# Substitutions in a nanobody against a bacterial malonyl-(acyl-carrier protein) O-methyltransferase

Target methyltransferase: MAAERIFDDWPDRYDRWFETPIGRLVRAFEGELVLEMLAPRPGERILDVGCGTGIFTADILARGASVVGLDISLPMLRRAQRRAGTAPFAAVAGDMARLPMADSSFDRVASITAIEFFRDGAAAVAELFRVARPGAVIVVASLNRLSPWAERRKAQGQSGEKPIFRDAVFRSPAELLACAPVPGEARTAIHFLKDEDPERAGALEAQGRAERRETGAFVAVRWVKP

Starting nanobody (VHH): EVQLVESGGGLVQAGGSLRLSCAASGFTIDGLVPTWYRQAPGKEREWVAAILFGGRLRYADSVKGRFTISRDNSKNTVYLQMNSLKPEDTAVYYCNVLILMGQYEDEDYWGQGTQVTVSS

Folding the sequences together gives this model.
């Protein structure tokens, strides 16, 4: 296969939305929330489950941690490896439902915008807990069912028109927290509409964060493994 | 340039079989969600079979047990094996792939379609 054509295909298109004015802000604000909740420390070994093209992996690497990135998609992992460059990143092909990692082997675990595609959220989160060491922080984030941004995805799932969105599960902050049997903390980001004026988005975001709104498009939950 | 080209359609007797192919160029299908749709005369387009993330296969109730979707990543091609064909399966069959653009947007790519006609 022609290496240059395959390299530059759909994973690069996946990333291009984050280069639009609104998309760039979304990436920044989501990354900020993920880092606040995950709190990576230098020298830690962190698992990124459903790492995709490595957008959030890069944020974690920049904090001085090493990352193992897991995804089912080899094209995504190849893009993530290119993004990581010489940073301490290892790519693993695998399924979130049955992680190919040993019990208690990671200092922190993150899974960002992957759990929507697993109907049994509790089983998926149990695997994240299994591979985390006792005392580890586990962060899961996804599209928030309560947000206006979810309306298109919910409609696509309800109509059955696109099979992938029929299988997808969109969760509220409370529903996402309920995927683990221990208490956790939920926060949301992206407190502006998708068609918002980029120059107003920052102020709207700060307001939604200050008010601790539960309707932001991006919900992140944090647990500590007992 | 992204292209999807279907082939393998034709005229077949009821009870017969056809194998449709969808060759992709300009991008790899590995890791995407390929879906076969069909549109019969005077009817709305409907999905028929899909390969979802993790390789999970989904079929419309009307074709379960008769149709099989598959892909060959080395050939960048998606297939639809159609067995036990019925006159009701007569339609133009379209290959589709969905590209997610971040977690909030997506884009569909469509082939031109291939005609399948099942005579009674």
């Amino acid at each position: 296969m022609a290496a240059e054509r395959i390299f530059d295909d759909w994973p690069d298109r996946y990333d291009r939305w984050f280069e639009t004015p609104i998309g760039r802000l979304v990436r920044a604000f989501e990354g900020e929330l993920v880092l606040e909740m995950l709190a990576p420390r230098p020298g830690e070994r962190i698992l990124d489950v459903g790492c995709g093209t490595g957008i959030f992996t890069a944020d974690i690497l920049a904090r001085g941690a090493s990352v193992v990135g897991l995804d089912i998609s080899l094209p995504m992992l190849r893009r993530a490896q290119r993004r990581a460059g010489t940073a301490p990143f290892a790519a693993v092909a695998g399924d979130m439902a049955r992680l190919p990692m040993a019990d208690s082997s990671f200092d922190r675990v993150a899974s960002i915008t992957a759990i929507e595609f697993f109907r049994d959220g509790a089983a998926a989160v149990a695997e994240l807990f299994r591979v985390a060491r006792p005392g580890a922080v586990i962060v899961v984030a996804s599209l928030n069912r309560l947000s206006p941004w979810a309306e298109r995805r919910k409609a696509q799932g309800q109509s059955g028109e696109k099979p992938i969105f029929r299988d997808a599960v969109f969760r509220s902050p409370a529903e996402l927290l309920a995927c683990a049997p221990v208490p956790g903390e939920a926060r949301t980001a992206i407190h502006f509409l998708k068609d918002e004026d980029p120059e107003r988005a920052g102020a709207l975001e700060a307001q939604g964060r200050a008010e601790r709104r539960e309707t932001g498009a991006f919900v992140a939950v944090r647990w500590v493994k007992p | 340039e992204v292209q999807l080209v279907e082939s393998g359609g034709g005229l077949v007797q009821a009870g017969g079989s056809l194998r449709l192919s969808c060759a992709a160029s300009g991008f790899t299908i590995d890791g995407l969600v390929p879906t076969w749709y069909r549109q019969a005369p005077g009817k709305e387009r409907e999905w028929v079979a899909a390969i979802l993330f993790g390789g999970r296969l989904r079929y419309a109730d009307s074709v379960k047990g008769r149709f099989t979707i598959s892909r060959d990543n080395s050939k960048n091609t998606v297939y639809l094996q159609m067995n036990s064909l019925k006159p009701e399966d007569t339609a133009v069959y379209y290959c589709n792939v969905l590209i997610l653009m971040g977690q909030y947007e997506d884009e569909d790519y469509w082939g031109q379609g291939t005609q399948v006609t099942v005579s009674s």

In the starting complex, the binder's CDR1 lay against target W10 and P75, while CDR2 and nearby framework residues covered the target stretch from G160 to D167. CDR3 reached target W17 and E30 and paired its acidic side chains with target R152, R153, K162 and K194.

Nothing here was measured; every structure and outcome is a computed prediction. Numbering is sequential along each chain, with no antibody scheme. Each design was made from, and compared with, the best one so far, called the reference.

## CDR1 and CDR2 around target W10, P163 and D167

Honestly, the G31->V, L32->Y mutant looked like a step backward in the prediction. In CDR1, G31 had only grazed target W10 and S73, whereas valine rested on P75. Tyrosine kept leucine's contact with target W10 and added M76. However, binder T28 lost its backbone hydrogen bond to target W10, so the extra bulk may have shifted the loop.

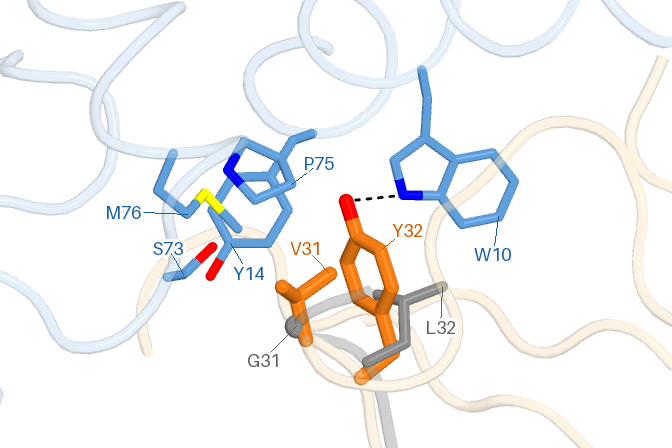
L32->Y and G31->V near target W10, P75 and M76, with old side chains gray, new ones orange and target residues blue. In every panel, a dashed line is a polar contact in that particular model; the text goes by what most predictions agree on, which may be fewer bonds.

The F27->Y, R58->D variant was predicted to bind neither better nor worse than the reference. Either ring at CDR1 position 27 only skimmed the target. In CDR2, R58 had formed a salt bridge with target D167; aspartate paired with target R166 instead, though close to D167's like charge. The new pairing may have offset the loss.

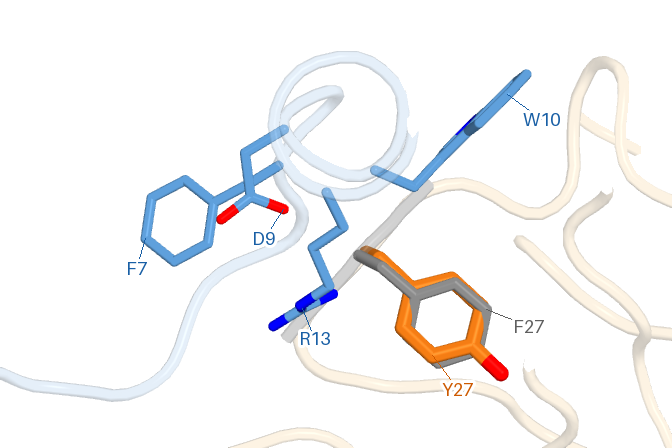
F27->Y near target F7, D9, W10 and R13.

For this binder, L52->M with I99->Y hindered predicted binding. Methionine in CDR2 touched target P163, I164 and D167 just as leucine had, and tyrosine in CDR3 took over isoleucine's contacts with target W10 and R13. Binder T35 came away from target P163, but the contacts offered no clear explanation.

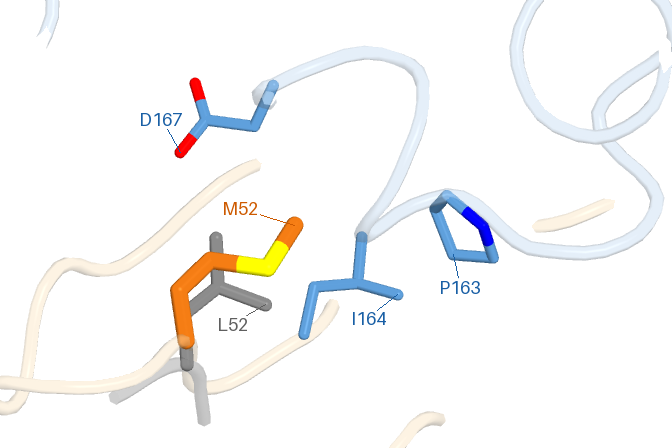
L52->M beside target P163, I164 and D167.

For the L52->S, F53->Y variant, the computed verdict was detrimental. Tyrosine preserved phenylalanine's packing against target F117 and I164. Serine, small and polar, gave up leucine's hold on target P163 and I164 and hardly reached D167. Uncovering that nonpolar patch seemed the likelier cost.

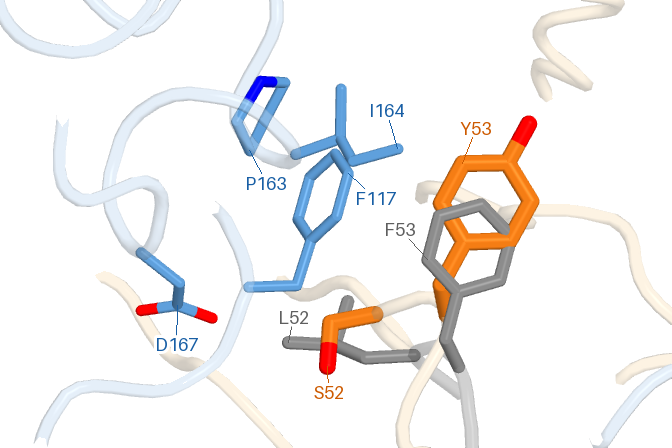
F53->Y and L52->S beside target F117, P163, I164 and D167.

## CDR3 and the target surface around I72 and P75

The D30->N, M101->F variant gained predicted affinity and became the reference. In CDR3, methionine had only brushed target R13, Y14 and W17, while phenylalanine settled against R13 and Y14. A flat ring suits both arginine and aromatic neighbors. In CDR1, asparagine loosened aspartate's contact with target P75, although this design could not separate the two effects.

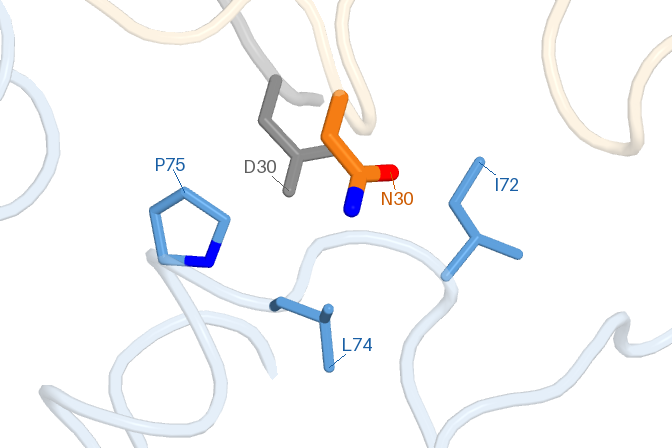
D30->N near target I72, L74 and P75.

With R58->Y and E105->Q, the complex was predicted to be far less stable. R58 in CDR2 had paired with target D167, and E105 in CDR3 with target K194, while also contacting W17 and R153. Neutral replacements cannot form those salt bridges, which may have mattered, but the binder could not be placed reliably enough to read new contacts.

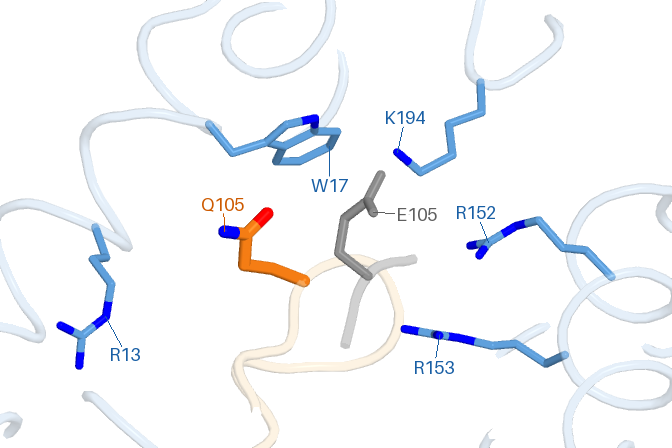
E105->Q with target W17, R153 and K194.

The G102->Y, Y104->N mutant looked like a large step backward in the model. In CDR3, Y104 had nestled against target W17, V26 and W149 and hydrogen-bonded to E30 and K194; asparagine retained only W17. Tyrosine at 102 reached target T113 and made a backbone hydrogen bond to R153, where glycine had made little contact. That apparently did not replace the lost aromatic anchor.

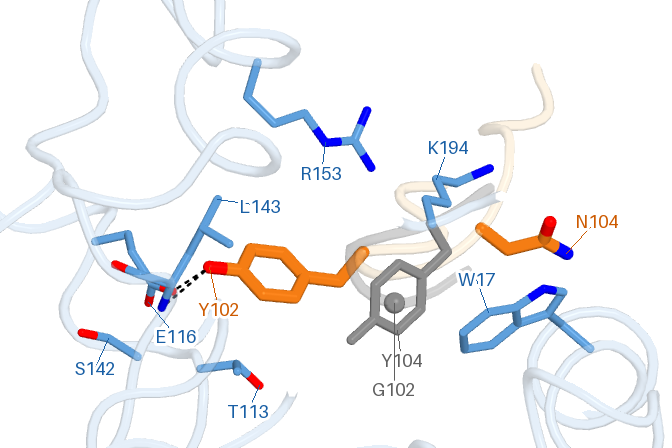
Y104->N and G102->Y near target W17, T113, R153 and K194, with the old binder laid onto the new pose.

The N30->D, G54->F variant looked like a better binder in the prediction and became the reference, with F101 carried along. Restoring aspartate recovered the contact with target P75. In CDR2, glycine had scarcely reached target I72 and D95, whereas phenylalanine lay against both, plus M96 and F118, plausibly covering a largely hydrophobic patch. Binder T28 also gained hydrogen bonds to target D9.

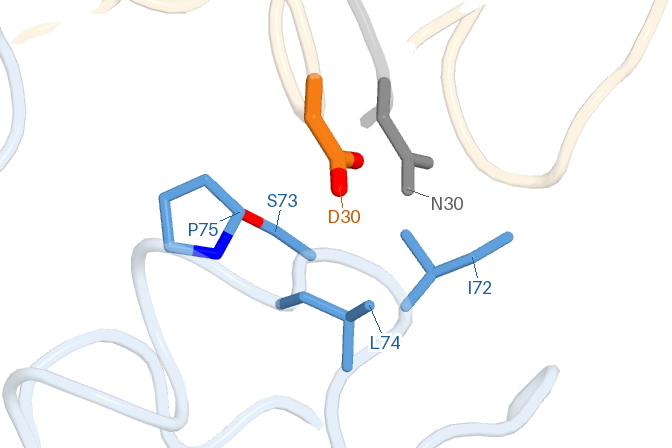
N30->D near target I72, S73, L74 and P75.

## The loops facing target D9, K162 and F117

For this binder, F27->Y with D108->G greatly hindered predicted binding. Either ring at 27 leaned on target W10, but glycine removed CDR3's salt bridge to target K162, and binder T28 lost its bonds to target D9. Since F27->Y had earlier appeared in a neutral pair, the missing aspartate was the stronger suspect.

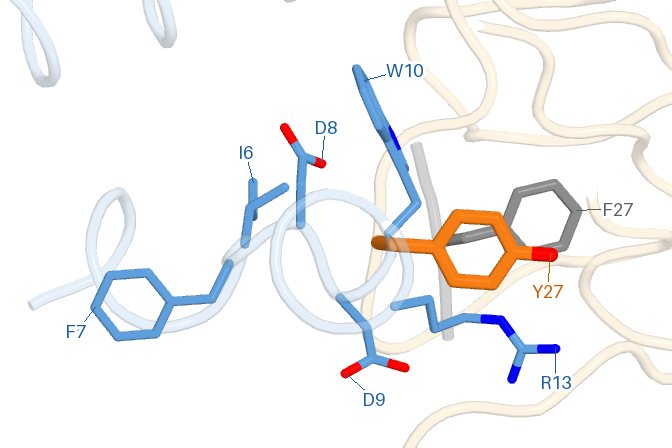
F27->Y near target I6, D9, W10 and R13.

On V33->P with F53->E, the computed verdict was strongly detrimental. CDR1 position 33 still touched target I164, and CDR2 position 53 still touched target F117 and I164, so the partners alone explained little. Glutamate probably paid for placing a charge against nonpolar side chains, and proline may have strained the backbone.

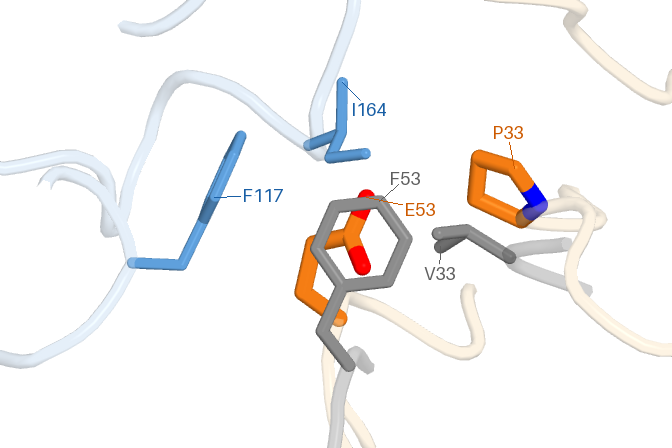
F53->E and V33->P beside target F117 and I164.

The V33->I, F54->G variant lost a great deal of predicted affinity. Isoleucine kept valine's contact with target I164. Glycine abandoned target M96 and F118 and barely reached I72 and D95. This supported a role for the ring at 54, although a cost from isoleucine could not be excluded.

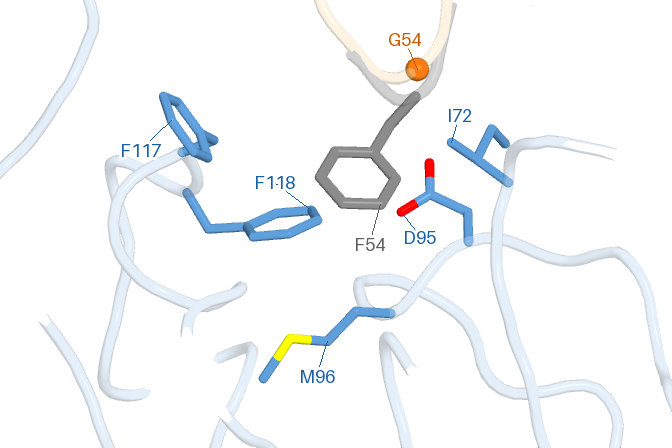
F54->G near target I72, D95, M96 and F118.

## CDR3 near target T113 and E116

Once the binder acquired T35->V and G102->I, the modelled complex was less stable. Valine in CDR1 met target P163 as threonine had. Isoleucine turned glycine's faint contacts into packing against target T113, E116, F117, L143, F165 and F170. Meanwhile, binder T28 lost its bonds to target D9, and binder A50 left target P163. Filling space at 102 may have unseated the other loops.

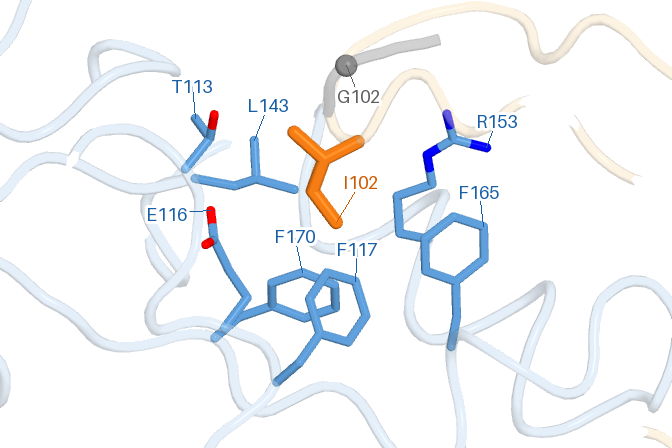
G102->I among target T113, E116, F117, L143, F165 and F170.

Honestly, the L32->F, Q103->R mutant looked like a big step backward in the prediction. CDR1 position 32 stayed on target W10. Glutamine had hydrogen-bonded to target E116 and touched T113 and L143; arginine kept T113, reached F218 and formed a salt bridge with E30. Binder T28 lost its bonds to target D9 and W10, suggesting that one or both larger residues disturbed the fit.

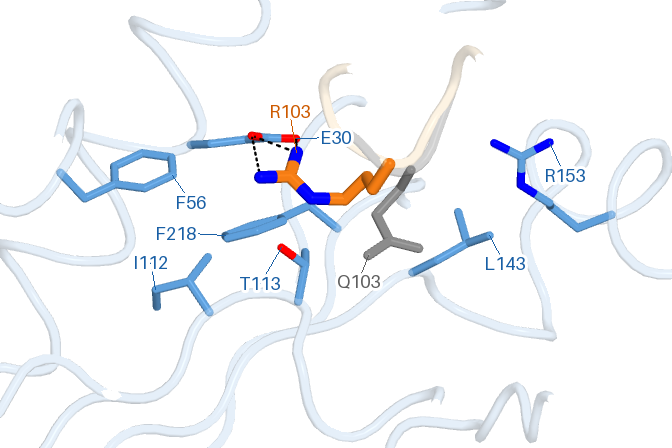
Q103->R near target E30, T113, L143 and F218.

## The target's N-terminal region and its R152 to D167 segment

The T28->D, F54->L variant was predicted to bind far worse than the reference. In CDR1, aspartate traded threonine's bonds to target D9 and contact with P75 for a salt bridge with R78. An acid may be unwelcome so near target D9. In CDR2, leucine kept target I72 and F118 but lost D95 and M96, covering less than the ring had.

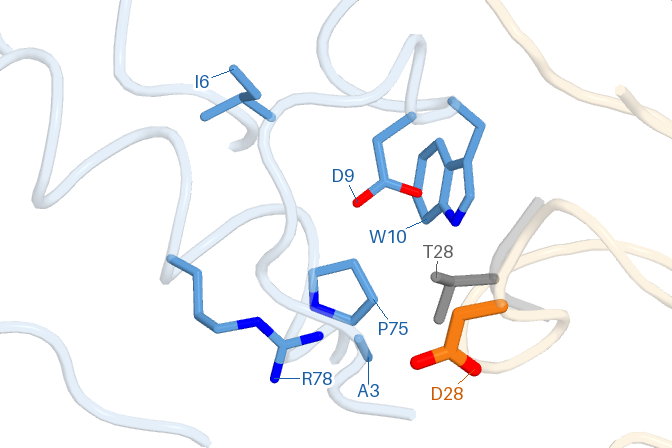
T28->D near target D9, W10, P75 and R78.

For this binder, L52->P with L98->I severely hindered predicted binding. Proline made no lasting contact where leucine had covered target P163, I164 and D167, and it may also have distorted CDR2. In CDR3, isoleucine kept target K162 but lost F165. Both substitutions thus stripped packing from the same target segment.

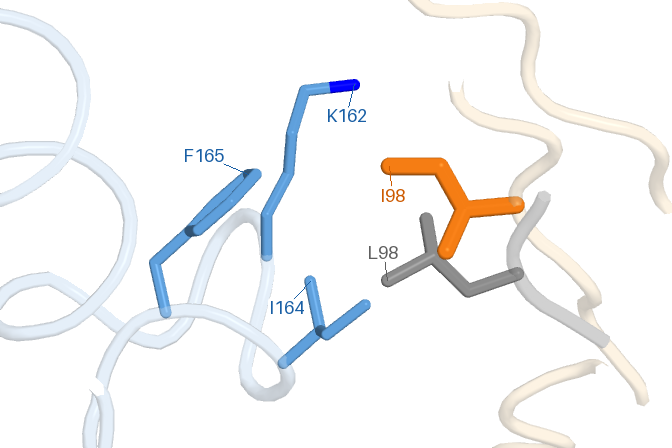
L98->I beside target K162, I164 and F165.

For R58->L with D106->E, the computed verdict was inconsequential, and the reference stayed. In CDR3, glutamate preserved aspartate's salt bridges to target R152 and R153 and its hydrogen bond to Q156, and it also reached F165. In CDR2, leucine swapped the salt bridge with target D167 for packing on P163. Binder R56 picked up that bridge, probably compensating.

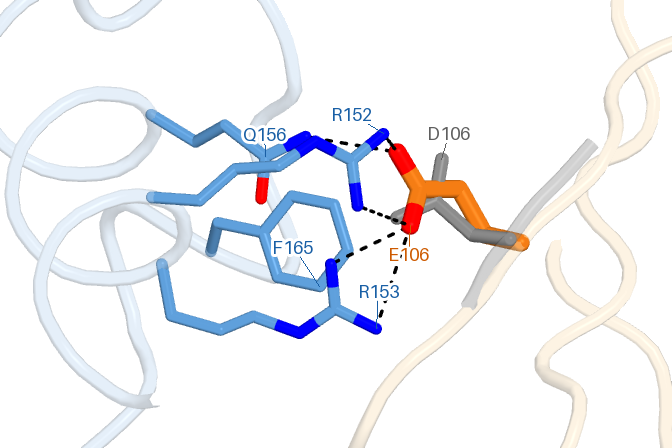
D106->E beside target R152, R153, Q156 and F165.

## The whole interface

The best design carried G54->F and M101->F, with position 30 back at its original aspartate. It was predicted to be far better than the start, and its interface was modelled with confidence.

Final nanobody: EVQLVESGGGLVQAGGSLRLSCAASGFTIDGLVPTWYRQAPGKEREWVAAILFFGRLRYADSVKGRFTISRDNSKNTVYLQMNSLKPEDTAVYYCNVLILFGQYEDEDYWGQGTQVTVSS

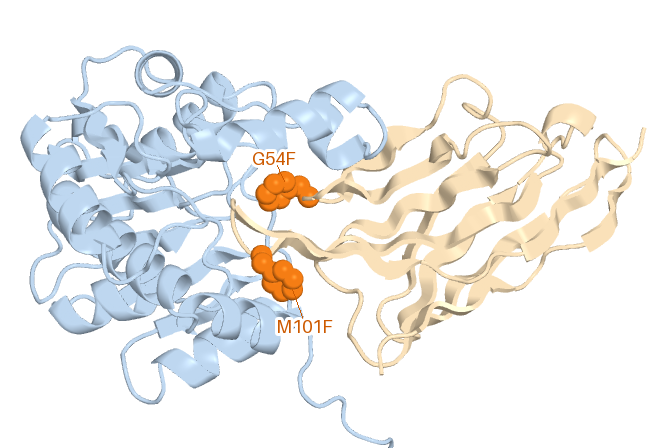
The final complex, with the target pale blue, the binder pale orange, and the G54->F and M101->F side chains as orange spheres.

Because substitutions came in pairs, preferences at single positions remain inferences. The predictions favored aromatic binder residues at three places: F54 against target I72, M96 and F118; F101 against target R13 and Y14; and Y104 among target W17, V26 and W149, with a hydrogen bond to E30. They also favored nonpolar L52, F53 and L98 over target F117 and P163 to F165.

Among polar binder residues, the favored set was T28 by target D9, Q103 by target E116, and acids at 105, 106 and 108 facing the target's lysines and arginines. Either acid appeared acceptable at 106, and position 58 seemed replaceable when another salt bridge formed nearby.

The predictions disfavored designs that removed those acidic charges, shrank the rings at 54 or 104, charged position 53, put serine or proline at 52, or added bulk at 31, 32, 102 or 103. Extra local contacts were a poor trade when established ones elsewhere gave way.